# Designing a minibinder for a UDP-glycosyltransferase domain

The target is a UDP-glycosyltransferases domain-containing protein from the NPAAA clade.

Target sequence: MILEHSSVGCFVTHCGAGSLTEGLINTCQMVLMPHLDSDHIINAKIMGRGLKVGVEVKKGQEDGLFTKESICEAVKTVMDDENEIGREVRTNHEKMRNLLLSHDFESSCVDGFCDKLQELVR

Starting binder: MKEFKFNDANIFYFESGDDQVLLEKVKSDEEFKKAKKRAEKILKAAGAKYKIFYIRGFVFVFIFN

Modelled complex:
């Protein structure tokens, strides 16, 4: 099944690094349905809860599996113009996409980056 | 998503719940490799849980609980 079609308005991804990179630079919204391993689950958390540039699909309460209902709910959330969560996600995604595609962003040196990182973890 | 106030267009810092994100553009893949090596040394010394992405010249450092 093709889950990463950019012209449709949203796509469902298993949250591999490559597909997330494509999702971040495309106009389609991301629905996050990670493979059941720690790496993809962490990626989905980062995109959905950290950056808020996609909507995570909820797992079934008793079986822990993704369902049609949960997938549909995530799609409705991210695509509904009147959904406040969806508006935030779409706004953040557009900002991130513009940043990643920008030619105006000035690079900084590694020393400055590491100094800022040291400040964050202090 | 909160942008770091003193950051011009070059450095973003923002918080979401307990997670923190530092994003910065580097000049080259060589600069990325240096940044990653030094960042991991800092993060491991602090006992932080982290993940690093490199996307279109940007280094994303996620620090999460």
């Amino acid at each position: 099944m093709i889950l990463e079609h950019s012209s449709v308005g949203c796509f469902v991804t298993h949250c591999g690094a490559g597909s997330l990179t494509e999702g971040l630079i495309n106009t389609c919204q991301m629905v996050l349905m990670p493979h059941l391993d720690s790496d993809h689950i962490i990626n989905a958390k980062i995109m959905g809860r950290g950056l808020k540039v996609g909507v995570e699909v909820k797992k079934g309460q008793e079986d822990g599996l993704f369902t049609k209902e949960s997938i549909c709910e995530a799609v409705k959330t991210v695509m509904d113009d009147e959904n406040e969560i969806g508006r935030e996600v779409r706004t953040n995604h557009e900002k991130m996409r513009n940043l990643l595609l920008s030619h105006d962003f000035e690079s900084s040196c590694v020393d400055g980056f590491c100094d800022k990182l040291q400040e964050l973890v202090r | 998503m909160k942008e770091f106030k003193f950051n011009d267009a070059n450095i973003f810092y923002f918080e979401s719940g307990d997670d923190q994100v530092l994003l910065e553009k580097v000049k080259s893949d060589e600069e990325f490799k240096k940044a990653k090596k030094r960042a991991e040394k800092i993060l491991k010394a602090a006992g932080a849980k982290y993940k690093i992405f490199y996307i279109r010249g940007f280094v994303f450092v996620f620090i999460f609980n």

Every structure and outcome here is predicted, and nothing rests on a binding measurement.

## The binder's central strands

Q: The first mutant combines F4I and E24M. Binder F4 has no stable contact, while E24 hydrogen-bonds to target S108 and rests on F113. Will the target be bound less tightly?

A: No, more tightly, by prediction, and this mutant becomes the parent, the best design so far and the base for further changes. M24 packs along target S108, C109, V110 and F113, while I4 stays unengaged. A flexible nonpolar chain probably suits this patch better than a charge, though the changes are not tested separately.

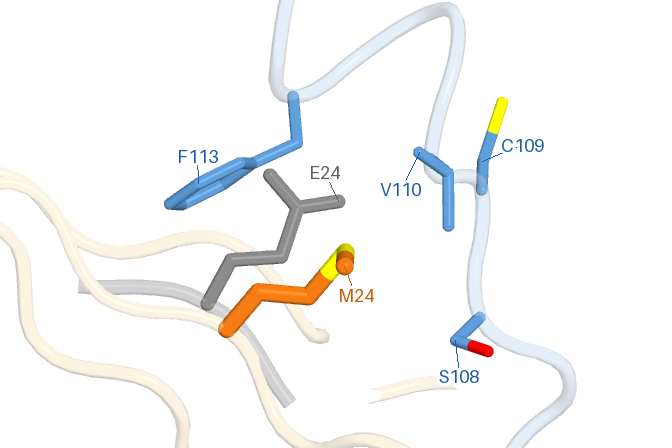
E24M beside target S108, C109, V110 and F113, with the old side chain gray, the new one orange and the target blue. Throughout, dashed lines are the polar contacts of just the one model drawn; the text follows the consensus of the predictions, so the two can differ.

Q: Binder I11 lies on target F113, and S16 touches G50 and hydrogen-bonds to the R49 backbone. In what direction, if any, would I11V with S16M move binding?

A: Predicted binding moves downward, so the parent stays. V11 only grazes target F113, and M16 only grazes G50. Valine may be too short, and methionine has no hydroxyl to offer the backbone.

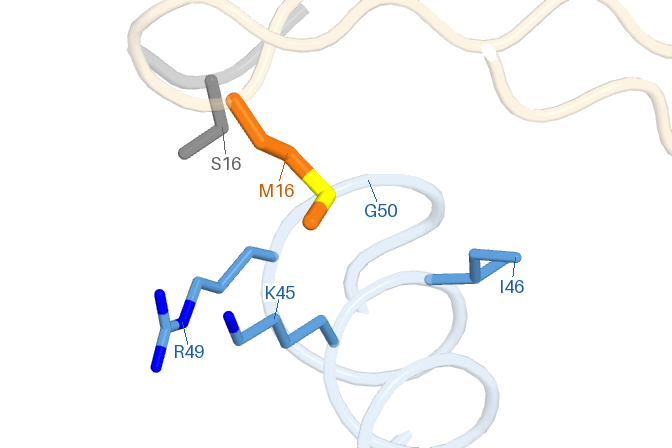
S16M near target K45, I46, R49 and G50, with the old binder overlaid on the new pose.

Q: Binder L43 touches target L117, and F58 covers L99 and L100. Does L43F with F58M improve complementarity?

A: No, modelled binding worsens sharply. Both positions keep their partners, and F43 adds target V121, but binder I55 leaves target L24. The contacts don't readily explain so large a drop.

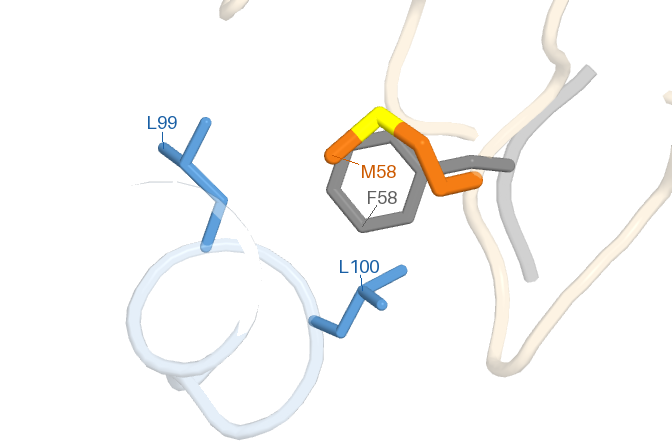
F58M against target L99 and L100.

Q: Binder L22 sits among target F113, K116, L117 and L120, and K25 touches F105. Will L22H with K25Y loosen the hold?

A: Yes, the predicted hold is looser. Y25 adds target E106 and backbone hydrogen bonds with S108, but H22 loses K116, and binder V59 and V61 lose their contacts with that helix. Polar histidine may fit poorly in this greasy site.

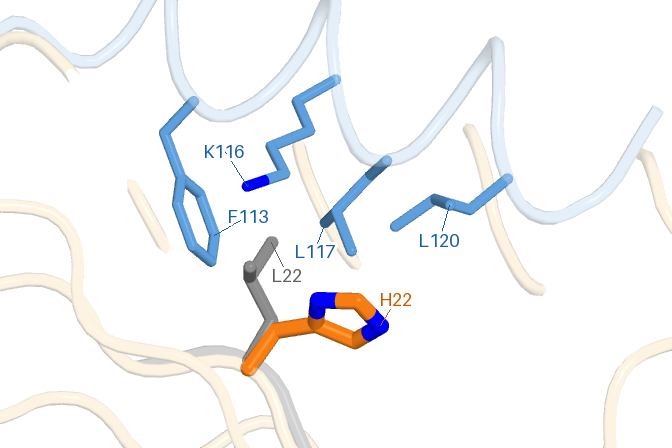
L22H among target F113, K116, L117 and L120.

Q: Binder K27 brushes target S108, and F58 lies on L99 and L100. Which way, if any, would K27Q with F58H move binding?

A: The prediction stays about level, and the parent is kept. Q27 reaches target F105, while H58 holds only L100. Binder L23 picks up target L99, perhaps compensating.

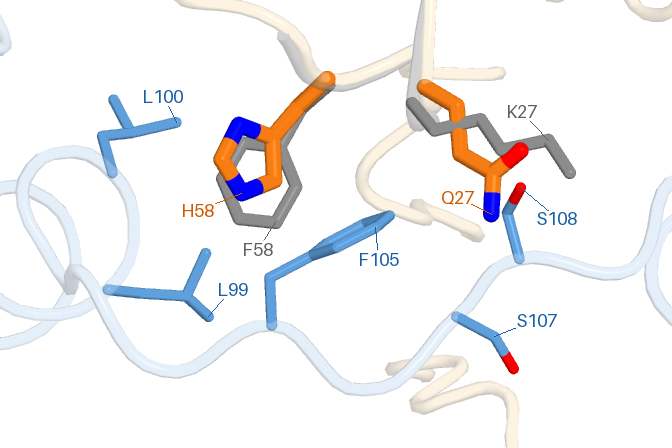
F58H and K27Q near target L99, L100, F105, S107 and S108.

## The edges of the sheet and its loops

Q: Binder F6 touches target K116. K51 forms a salt bridge with target D39, hydrogen-bonds to N43 and rests on I46. Does F6I with K51Y improve the fit?

A: Yes, predicted binding improves, making this the parent. Y51 gives up the salt bridge but keeps target N43 and packs on both I42 and I46. I6 moves to target G112 as binder I4 takes over K116. Tyrosine plausibly suits a site needing both nonpolar cover and a hydrogen bond, though either change could be responsible.

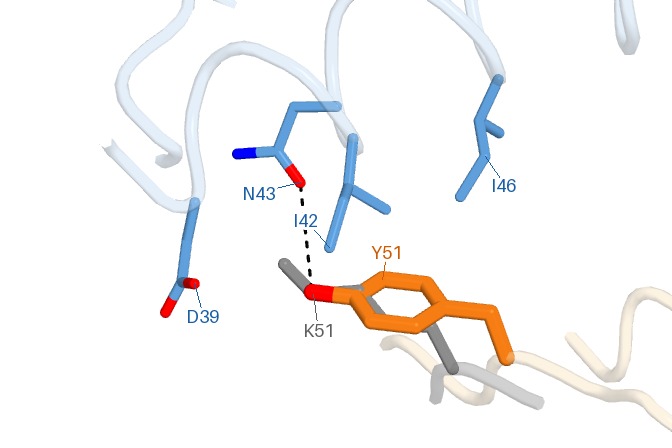
K51Y beside target D39, I42, N43 and I46.

Q: Binder K27 skims target E106 through S108, and F60 packs against M96 and L100. Will K27G with F60H weaken binding?

A: Yes, the prediction is far worse, with no reliable pose from which to read contacts. Histidine may be too polar for this spot, and glycine may loosen the binder's loop.

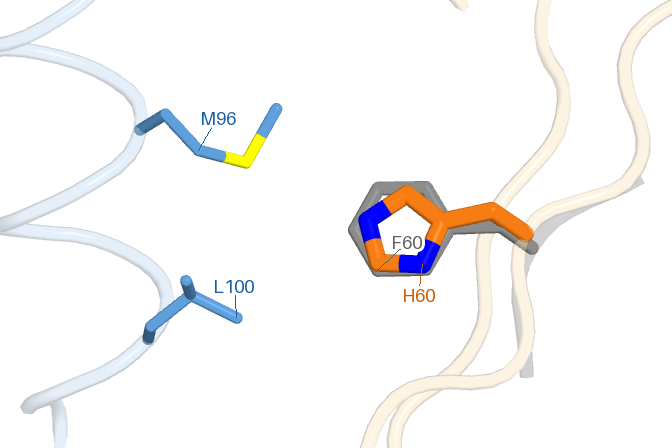
F60H with target M96 and L100.

Q: Binder A9 sits against target S108 and C109, and I55 against T21 and L24. Where would A9L with I55R take binding?

A: Steeply downward, as computed. L9 shifts to target G112, and R55 trades L24 for A17 and G18. Binder M1, I4 and I6 also lose their partners. Leucine may crowd the target's loop, and arginine seems ill suited to covering a leucine.

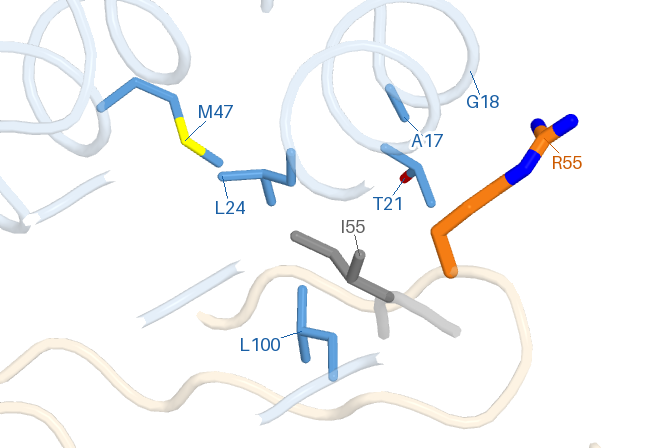
I55R with target A17, G18, T21, L24, M47 and L100.

Q: Binder D8 lightly touches target S107, and I63 packs against L120. Does D8V with I63D improve complementarity?

A: No, predicted binding is much worse, and the binder cannot be placed with confidence. A charge facing a target leucine is a plausible cause, but V8 may contribute.

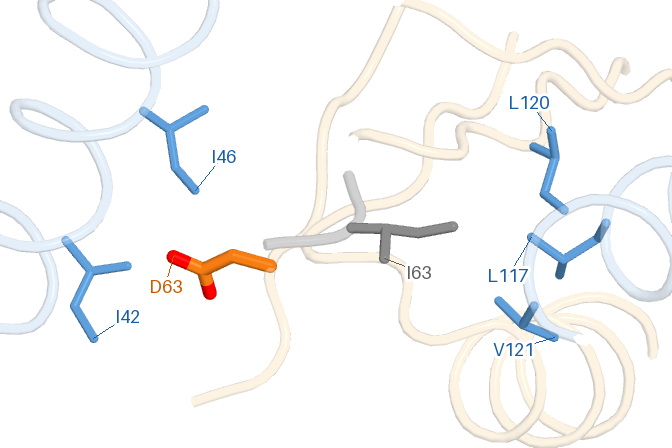
I63D, overlaid on the parent's pose, with target I42, I46, L117, L120 and V121.

Q: Binder E3 brushes target F105, while F12 spans L99 and F105. Will the target be held less tightly after E3I and F12A?

A: Yes, far less tightly in the model. I3 finds no lasting partner, A12 loses target L99, and binder M1, I4 and I6 slip again. Removing the ring probably leaves a hydrophobic gap.

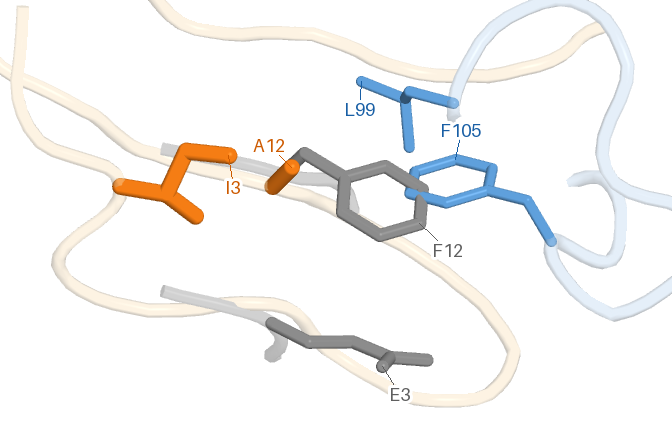
F12A and E3I with target L99 and F105.

Q: Binder V26 grazes target S108, and V61 touches F113 and L117. In what direction, if any, would V26A with V61F move binding?

A: The prediction falls a long way. A26 just brushes target S107, and F61, despite its size, loses L117. The ring may be too bulky to nestle against that helix.

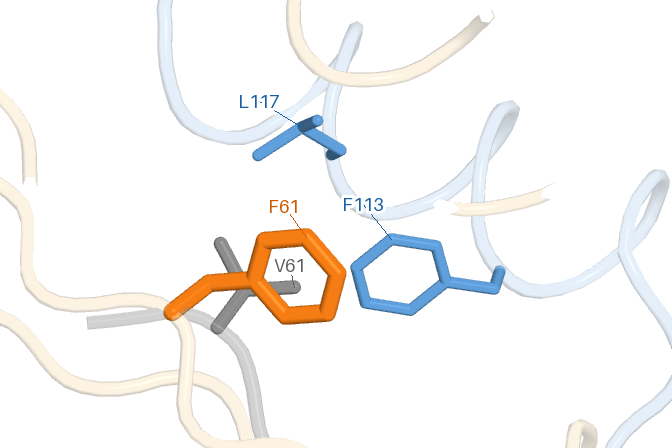
V61F against target F113 and L117.

Q: Binder F53 lies on target I46 and L51, and R56 on I25 and L100. Does F53M with R56Y improve the fit?

A: Yes, binding is predicted to improve, and this mutant takes over as parent. M53 packs on target I46 and M47, while Y56 keeps its predecessor's partners and adds T21 and L101. An aromatic ring likely covers this nonpolar patch better than arginine, although its share of the gain is unknown.

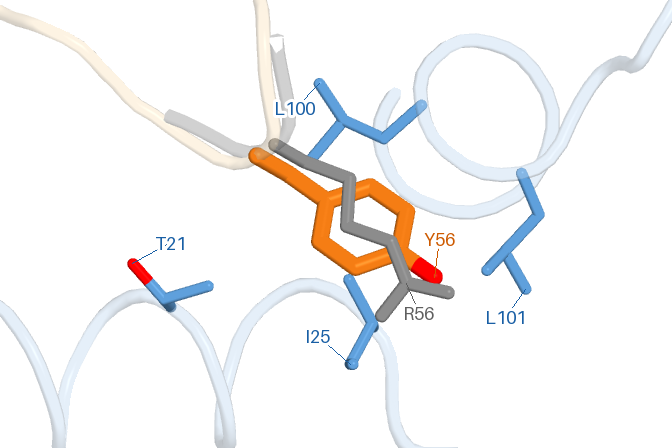
R56Y among target T21, I25, L100 and L101.

## Around the target's S108 loop, F113 helix and L51

Q: Binder A9 rests on target S108 and C109, and D19 has no regular partner. Will A9Q with D19Y weaken binding?

A: Yes, it is predicted to be weaker. Y19 reaches target R49 and G50, but Q9 only skims the loop, and binder M1, I4 and I6 lose their contacts. As with leucine, position 9 may lack room.

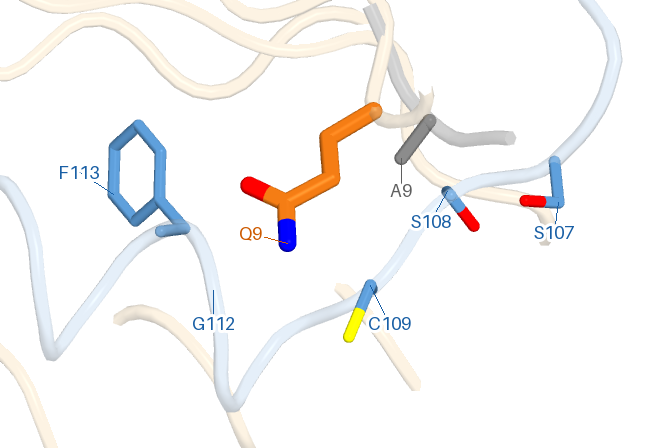
A9Q near target S107, S108, C109, G112 and F113.

Q: Binder L22 meets target F113, K116, L117 and L120, and M24 runs from S108 through V110 to F113. Which way would L22F with M24T move binding, if at all?

A: Far downward, by prediction. F22 loses target K116. T24 hydrogen-bonds to target S108 but gives up C109 and V110, and binder E31 loses its contacts too. Threonine seems too short, and phenylalanine may be the wrong shape.

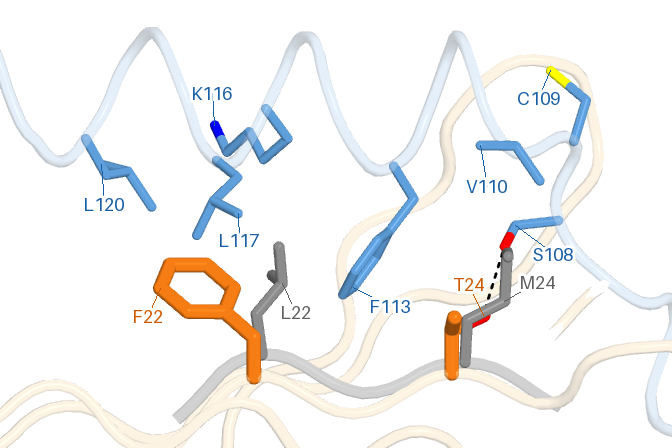
L22F and M24T with target S108, C109, V110, F113, K116, L117 and L120.

Q: Binder L22 has those same partners, and F60 now touches target L51, M96 and L100. Does L22A with F60Y improve complementarity?

A: No, computed binding worsens greatly. A22 keeps only target F113, and Y60 only L51. Alanine probably underfills its site, while the added hydroxyl may be unwelcome among nonpolar neighbours.

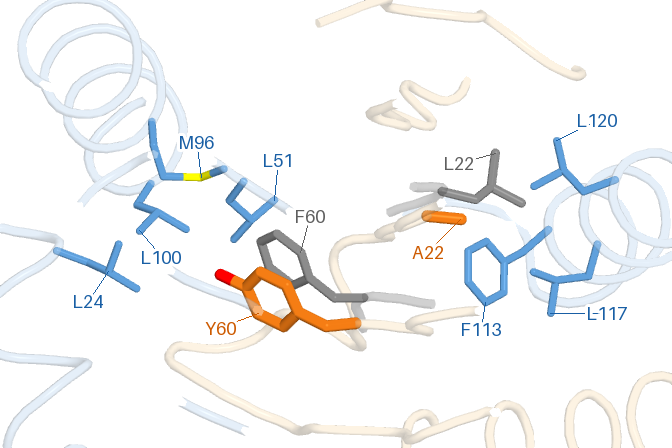
L22A and F60Y with target L24, L51, M96, L100, F113, L117 and L120.

Q: Binder A9 touches target S108 and C109, and S16 hydrogen-bonds to the backbone of R49 and G50. Will A9Y with S16Y loosen the hold?

A: Yes, the predicted hold is much looser. Y9 has no stable contact, and Y16 swaps the hydrogen bonds for packing on target G50 and L51. Both positions appear to prefer small residues.

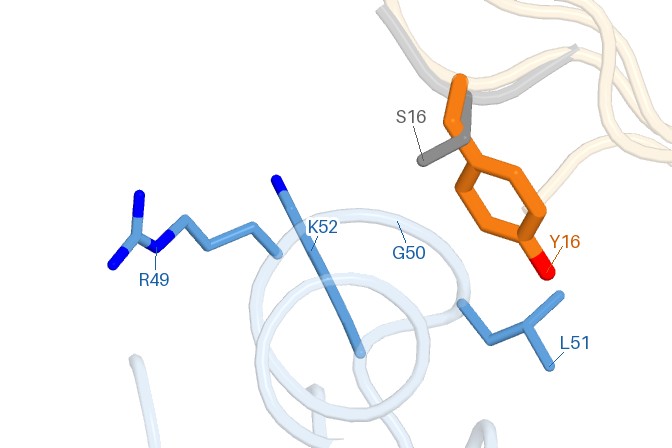
S16Y beside target R49, G50, L51 and K52.

Q: Binder E31 hydrogen-bonds to target S108 and touches V110, while F60 meets L51, M96 and L100. Where would E31P with F60Y take binding?

A: Sharply downward in the prediction, which yields no trustworthy pose. Proline cannot make that side-chain hydrogen bond and may disturb the binder's helix. Y60 is again suspect, though never tested alone.

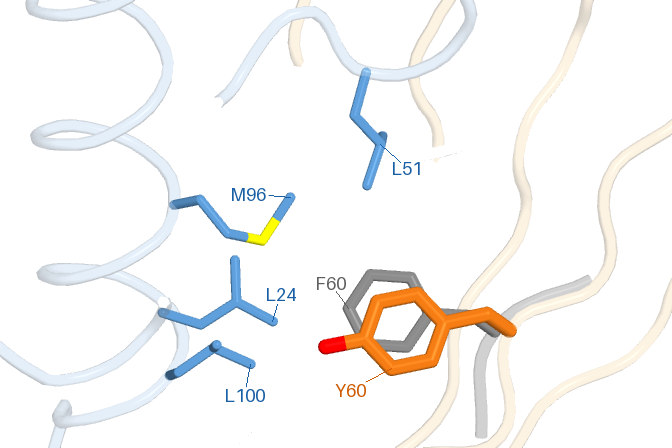
F60Y with target L24, L51, M96 and L100.

Q: Binder L22 packs between target F113, K116, L117 and L120, and K27 touches S107. Does L22Q with K27L improve the fit?

A: No, predicted binding is far worse. Both positions keep their partners, and Q22 even hydrogen-bonds to the backbone of target F113, but binder M1, I4 and I6 lose their contacts. Burying an amide may cost more than that bond returns.

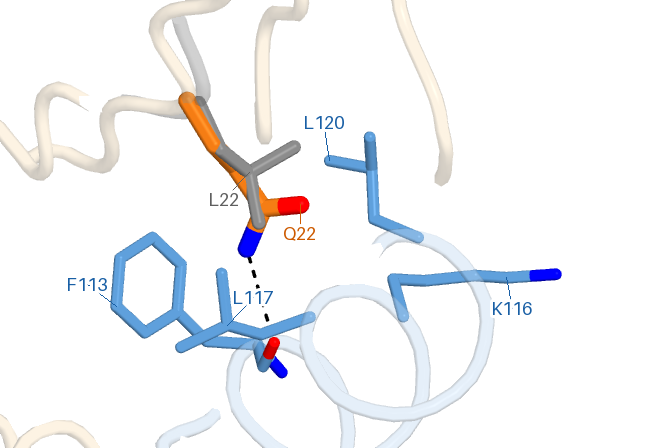
L22Q among target F113, K116, L117 and L120.

## The whole interface

The best design carries F4I, F6I, E24M, K51Y, F53M and R56Y. It has a confidently modelled interface and is predicted to bind far better than the start.

Final binder: MKEIKINDANIFYFESGDDQVLLMKVKSDEEFKKAKKRAEKILKAAGAKYYIMYIYGFVFVFIFN

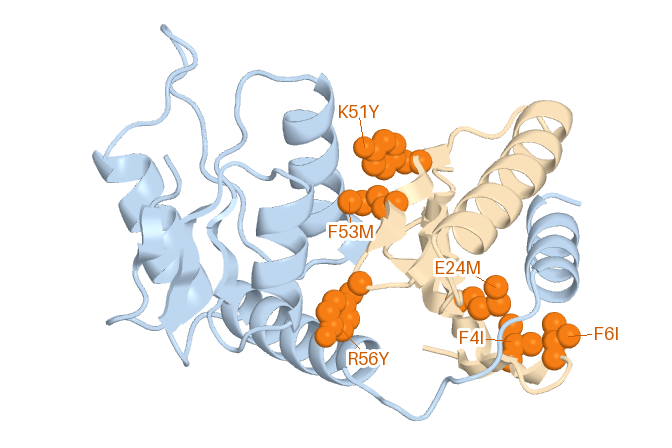
The final complex, with the target pale blue, the binder pale orange and the changed side chains as orange spheres.

Because changes come in pairs, single-position preferences are inferences. The predictions favor a broad nonpolar face: binder L22, M24, V61 and I63 along the target helix bearing F113, L117 and L120, and binder F12 and F60 over the patch around target M96, L99 and L100. At the edges they favor binder Y51 and M53 around target I46, I55 on target L24, and Y56 reaching target T21 and L101.

They also favor keeping binder A9 small and S16 able to hydrogen-bond to the target's backbone. They argue against polar groups at binder positions 22, 60 and 63, shorter side chains at 12, 22 and 24, and extra bulk at 9, 16, 22 and 61.